The site on this Acinetobacter DUF305 domain-containing protein poses a problem of mixed chemistry. It is largely helical, with lysines and an arginine set among tyrosines and aliphatic side chains, so a binder has to accommodate positive charge and greasy surface side by side. All structures and changes in binding described here were predicted, not measured.

The target: MSEQQSATTSNSNDSSEFYSLSTRAYMELTSRMHADMQINYTGNADIDFMRGMIPHHQVVVDMAKVALKYGYDPEVRMLAKNMILAQDIDIKVINAWLKRHFL

The starting nanobody: QVQLQESGGGLVQAGGSLRLSCAASGSIVSLTSVDWDRQAPGKQRELVATILRSGITGYADSVKGRFTISRDNAKNTVYLQMNSLKPEDTAVYYCNAIEIDEDDDVTIYWGQGTQVTVSS

Modelled complex:
Amino acid sequence: MSEQQSATTSNSNDSSEFYSLSTRAYMELTSRMHADMQINYTGNADIDFMRGMIPHHQVVVDMAKVALKYGYDPEVRMLAKNMILAQDIDIKVINAWLKRHFL
Amino acid sequence: QVQLQESGGGLVQAGGSLRLSCAASGSIVSLTSVDWDRQAPGKQRELVATILRSGITGYADSVKGRFTISRDNAKNTVYLQMNSLKPEDTAVYYCNAIEIDEDDDVTIYWGQGTQVTVSS
Repeated sequence: MSEQQSATTSNSNDSSEFYSLSTRAYMELTSRMHADMQINYTGNADIDFMRGMIPHHQVVVDMAKVALKYGYDPEVRMLAKNMILAQDIDIKVINAWLKRHFL
Repeated sequence: QVQLQESGGGLVQAGGSLRLSCAASGSIVSLTSVDWDRQAPGKQRELVATILRSGITGYADSVKGRFTISRDNAKNTVYLQMNSLKPEDTAVYYCNAIEIDEDDDVTIYWGQGTQVTVSS
């Protein structure tokens, strides 16, 4: 836990004991995604896009990890593996652009 | 670091059987899952079988009832038993393993492939 800002949006009761491990993982990711999308916008659309896309890509990777950890459907797993591989490429492009612009 | 080596491919007549092996250079107990994929010439790669650390398995409809994935932790090997083989099973078969550690870092280990050819 850490008592983060996201704790004000969660319902901390025993209902979580009825969820599967994968459902709990997806719910936790959804909560963290809301917090991670809170970036400080600069007014520059290019900078704000590149900075905002890092947490978006991380959420995609994290959801794919949950699918690979608990899922067994061949088509879903193949999609999840492909999504993880694709995100690495985009994150490298984004980070290189930010570095070149001293951001 | 885990290295994977496939073996057991070859030429077999329709209706026959083959057992593919995916031998790992390290322990497979900690792997989150191991998959068998295949790719026929001119076709997209498809996942045909998976086994999770929990022992849960999954199969593509095209192979369900004919293929069985299993693992032997003592030998650090995952097997794909392929029965009732059909010409449409002709492909290069790849094993790959997924490791997701306690920090949620994902590593995918890729095998190099073994050819399976099913003659009519």

Numbering runs sequentially along each chain, without an antibody scheme. Changed residues always belong to the binder, and each trial was compared with the template, the best design up to that point.

## Trial 1: T57K

T57, in CDR2, only grazed the target's Y72. With T57K, the complex was predicted to form about as readily, and the template stood. The lysine was just as peripheral, so its charge probably had little to act on.

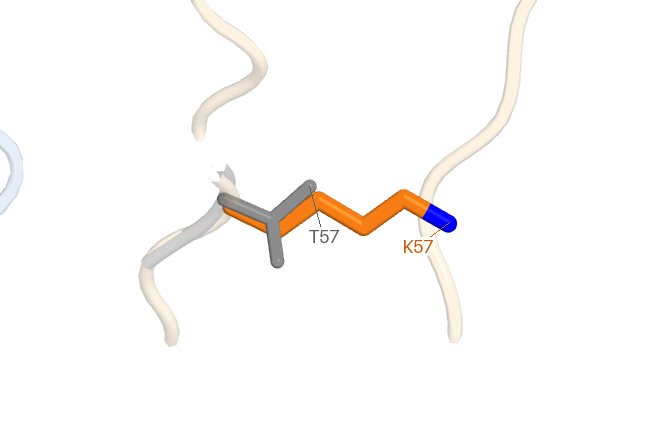
T57K, with no target residue near enough to draw; in all close-ups the old side chain is gray, the new one orange and the target blue. Here and below, any dashes link polar atoms that lie close in one sampled model; the text goes by what most predictions agree on, which may be fewer bonds.

## Trial 2: D35Q

D35, in CDR1, formed salt bridges with the target's R77 and K81. After D35Q, the binder showed a large loss in predicted affinity and could not be placed reliably. Glutamine can hydrogen-bond but is longer and uncharged, which suggests that this basic pair needed the carboxylate.

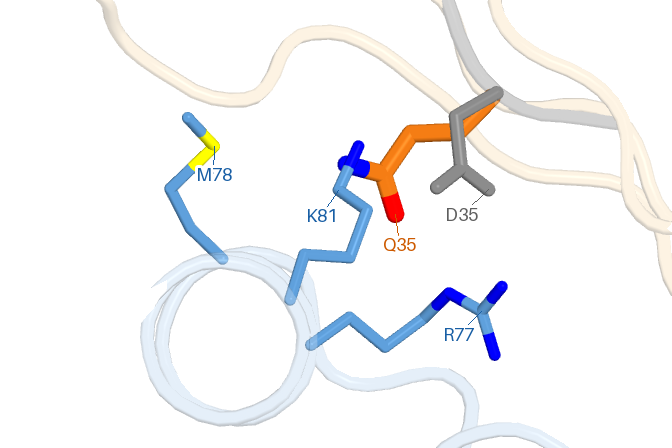
D35Q, overlaid on the template's pose, beside target R77, M78 and K81.

## Trial 3: I56Y

I56, in CDR2, lay against the target's Y72. In the I56Y variant, modelled binding was weaker. No dependable pose emerged to explain this, though the ring may have been too bulky beside Y72.

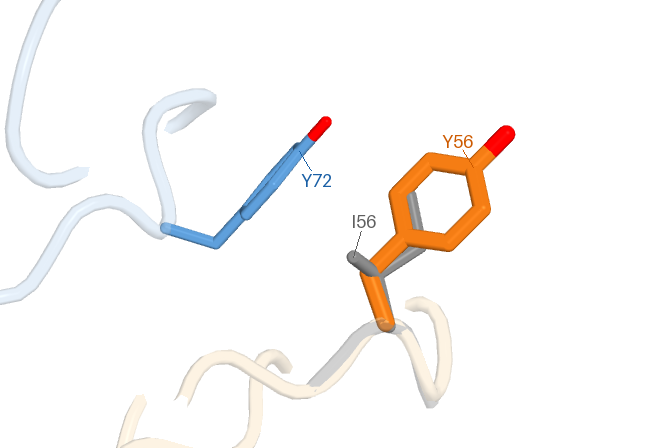
I56Y, overlaid on the template's pose, beside target Y72.

## Trial 4: D35Y/V106I

D35 paired with the target's R77 and K81, while V106 in CDR3 rested on K65 and I84. Predicted binding fell sharply with D35Y/V106I, and the pose became uncertain. Losing the carboxylate again could account for that, so V106I could not be judged separately.

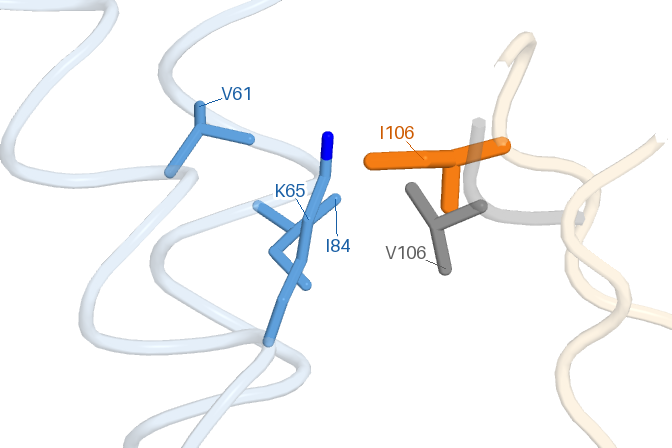
V106I, overlaid on the template's pose, with target V61, K65 and I84.

## Trial 5: N96Q

N96, at the base of CDR3, hydrogen-bonded to the target's K81. The N96Q variant was expected to keep roughly the template's affinity and was not adopted. The longer amide preserved that bond. Binder I98 picked up target L68, perhaps offsetting the loss of L47's contact with target R77 and V106's with target I84.

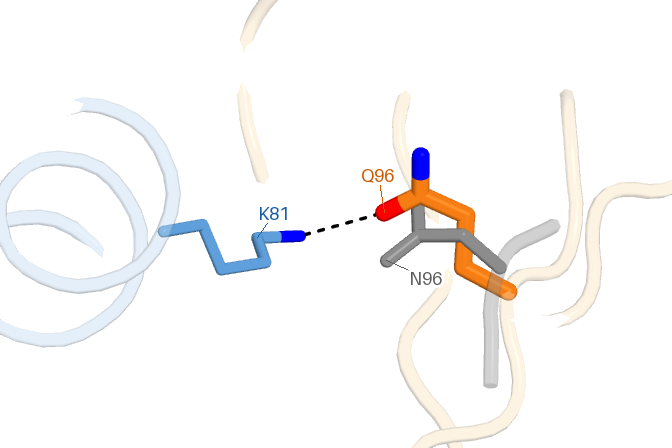
N96Q beside target K81.

## Trial 6: T32K

T32, in CDR1, leaned on the target's K69. For T32K, the calculation gave severely impaired binding, with no trustworthy pose. A long cation next to K69 plausibly brought both crowding and repulsion.

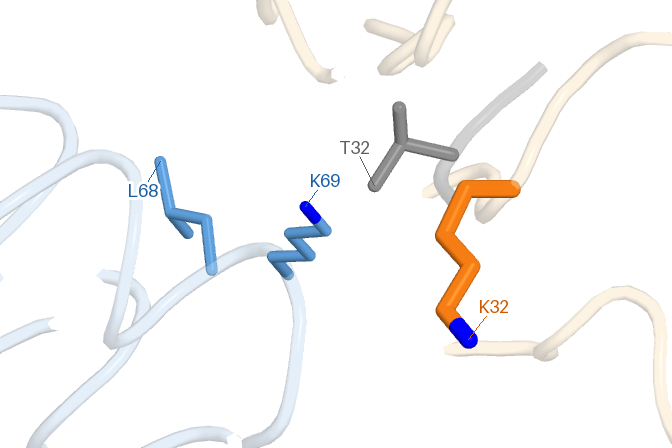
T32K with target L68 and K69.

## Trial 7: D104W

D104, in CDR3, held the target's K65 through a backbone hydrogen bond. With D104W, the complex was predicted to form more readily, and this became the template. The backbone bond survived, the indole spread over target M1, A25, K65, V66 and K69, and binder I100 reached target L68. Lysines have long hydrocarbon stems, and covering them probably paid better than offering an acid that made no salt bridge.

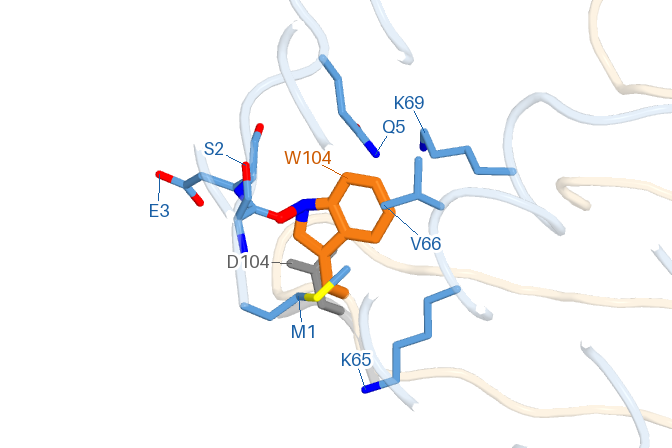
D104W with target M1, S2, E3, Q5, K65, V66 and K69.

## Trial 8: Y59L/D103E

Y59 in CDR2 brushed the target's P74, and D103 in CDR3 had no lasting contact. After Y59L/D103E, computed affinity was about level with the template, which was retained. Both positions stayed marginal, and new contacts from binder L52 to target G71 and Y72 apparently added little.

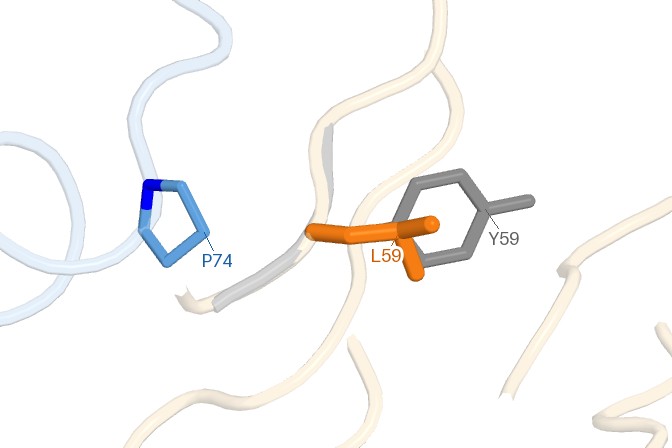
Y59L beside target P74.

## Trial 9: L52Y/Y59W

L52 in CDR2 sat against the target's Y70, with Y59 at the fringe of P74. In the L52Y/Y59W variant, the predicted association was weaker. Y52 lay on target Y72 and hydrogen-bonded to R77 and the G71 backbone, while W59 stayed peripheral. Binder D37 and I108 gained packing, but T32 lost target K69 and T50 lost Y72. The rearrangement may have cost more than it returned, though neither change was isolated.

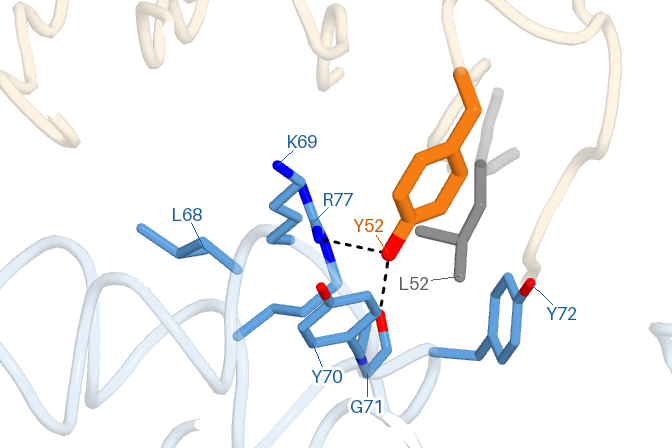
L52Y with target L68, K69, Y70, G71, Y72 and R77.

## Trial 10: I56V/G58V

I56 contacted the target's Y72, while G58, also in CDR2, scarcely reached Y72 and P74. Predicted binding stayed put with I56V/G58V, as did the template. Both valines met Y72, and V58 also covered P74. This and other added packing seem to have been cancelled by losses, including binder T50's hydrogen bond to target R77.

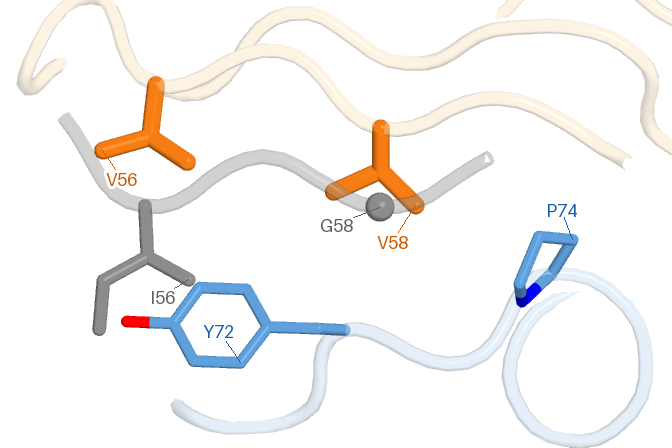
I56V/G58V with target Y72 and P74.

## Trial 11: T32I/L52F

T32 and L52 touched the target's neighbouring K69 and Y70, respectively. The T32I/L52F variant was predicted to lose a great deal of affinity and had no convincing pose. Both positions had now fared badly whenever enlarged, hinting at limited room, but the blame here could not be divided.

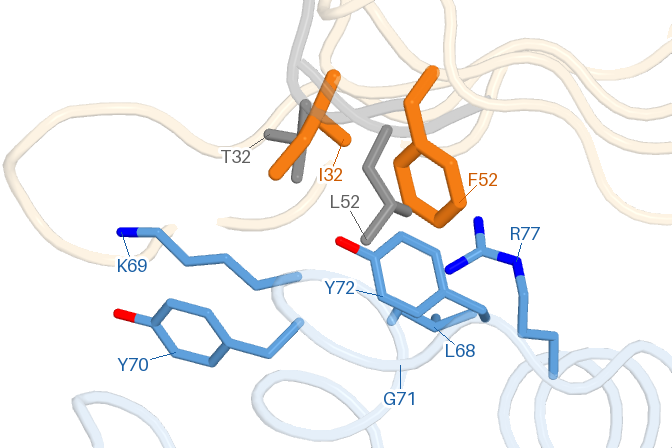
T32I/L52F with target L68, K69, Y70, G71, Y72 and R77.

## Trial 12: I56N/I108W

I56 lay on the target's Y72, and I108 in CDR3 only skimmed K81. Modelling of I56N/I108W gave improved binding, and both changes entered the template. N56 kept Y72, while W108 reached across K81 and I84. Binder L52 gained target G71 and Y72, although T32 let go of K69. The indole's added coverage is an attractive explanation, but N56 may have contributed.

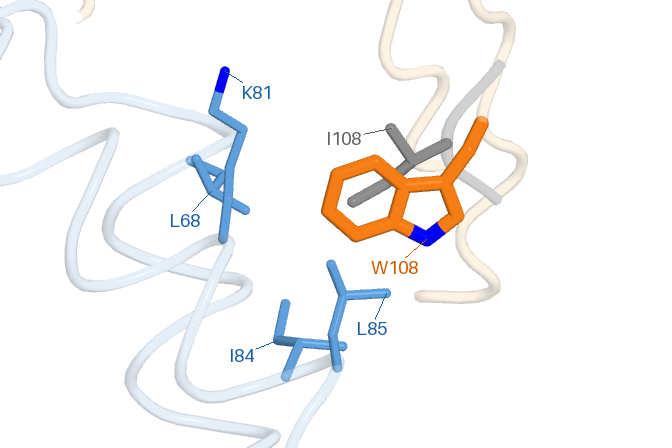
I108W with target L68, K81, I84 and L85.

## Trial 13: T57K

T57 still sat at the edge of the target's Y72. With T57K on this newer template, the complex was predicted to form about as readily, and the change was left out. The lysine again hardly engaged the target.

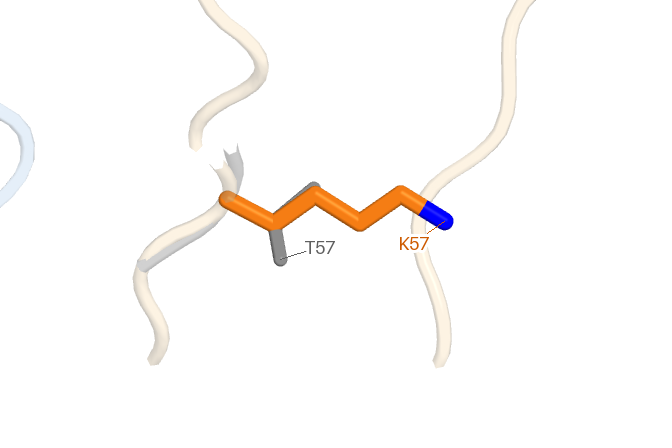
T57K, with no target residue close enough to be shown.

## Trial 14: W104G/W108I

W104 covered the target patch around K65, V66 and K69, and W108 covered K81 and I84. After W104G/W108I, the binder suffered a large loss in computed affinity. G104 kept only the backbone bond to K65, and I108 made no persistent contact. Binder V106 regained target I84, but I100 lost L68. The two rings together evidently supplied important packing.

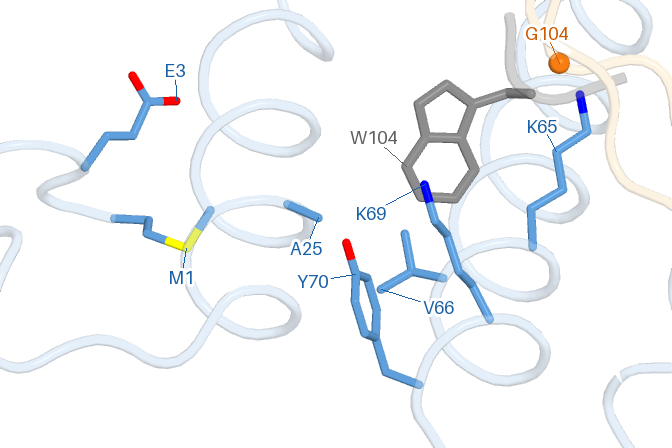
W104G with target M1, E3, A25, K65, V66, K69 and Y70.

## Trial 15: N96V/V106L

N96 hydrogen-bonded to the target's K81, and V106 rested on K65. In the N96V/V106L variant, predicted binding was stronger, making it the new template. V96 had no stable target contact, and L106 still lay on K65. The contacts do not explain the gain, though they suggest that the hydrogen bond was dispensable.

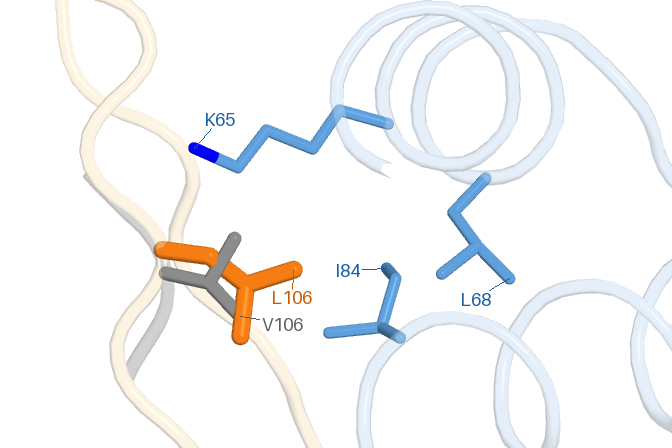
V106L with target K65, L68 and I84.

## Trial 16: T57M/W108Y

T57 remained marginal to the target's Y72, while W108 now spanned K81, I84 and L85. Predicted binding went down with T57M/W108Y, and the pair was dropped. M57 stayed peripheral, and Y108 held only K81. The smaller ring's failure to reach the aliphatic pair is the likelier cause, although it was not tested alone.

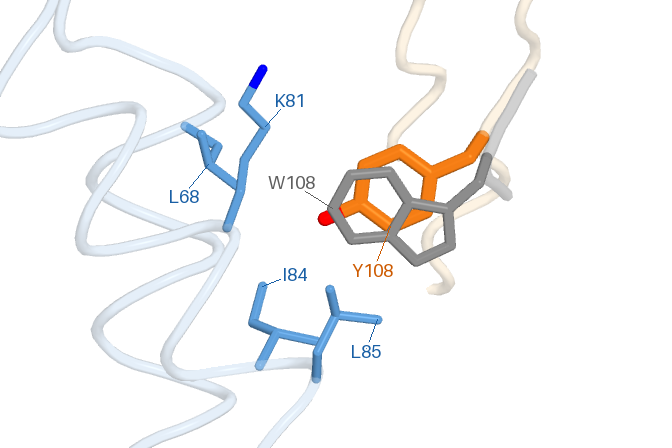
W108Y with target L68, K81, I84 and L85.

## The resulting design

The best design came from trial 15 and carried I56N/N96V/D104W/V106L/I108W. It was predicted to bind far better than the start, with moderate confidence in the modelled interface.

Its sequence: QVQLQESGGGLVQAGGSLRLSCAASGSIVSLTSVDWDRQAPGKQRELVATILRSGNTGYADSVKGRFTISRDNAKNTVYLQMNSLKPEDTAVYYCVAIEIDEDWDLTWYWGQGTQVTVSS

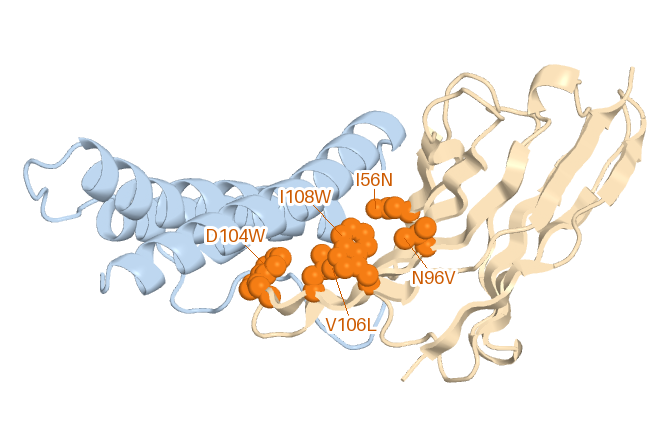
The final complex, with the target pale blue, the binder pale orange and side chains that differ from the start as orange spheres.

## What this target wants

The predictions favor acids where they make salt bridges: binder D35 against target R77 and K81, supported by D37 against K81 and by hydrogen bonds from S33 and T50 to R77. They also favor broad aromatic faces in CDR3, with W104 over target A25, K65, V66 and K69, and W108 over K81, I84 and L85. Around these, aliphatic I98, I100 and L106 covered the target's K65, L68 and K69 between them, and framework L47 lay over P74, R77 and M78.

Along the target's K69 to Y72 stretch, the predictions favor modest side chains, such as binder T32, L52 and N56. Positions 57, 59 and 103 offered little to gain. The changes to avoid are removing the charge at 35, placing lysine at 32, shrinking the tryptophans and putting aromatic rings at 52 or 56, remembering that several of these warnings rest on paired changes.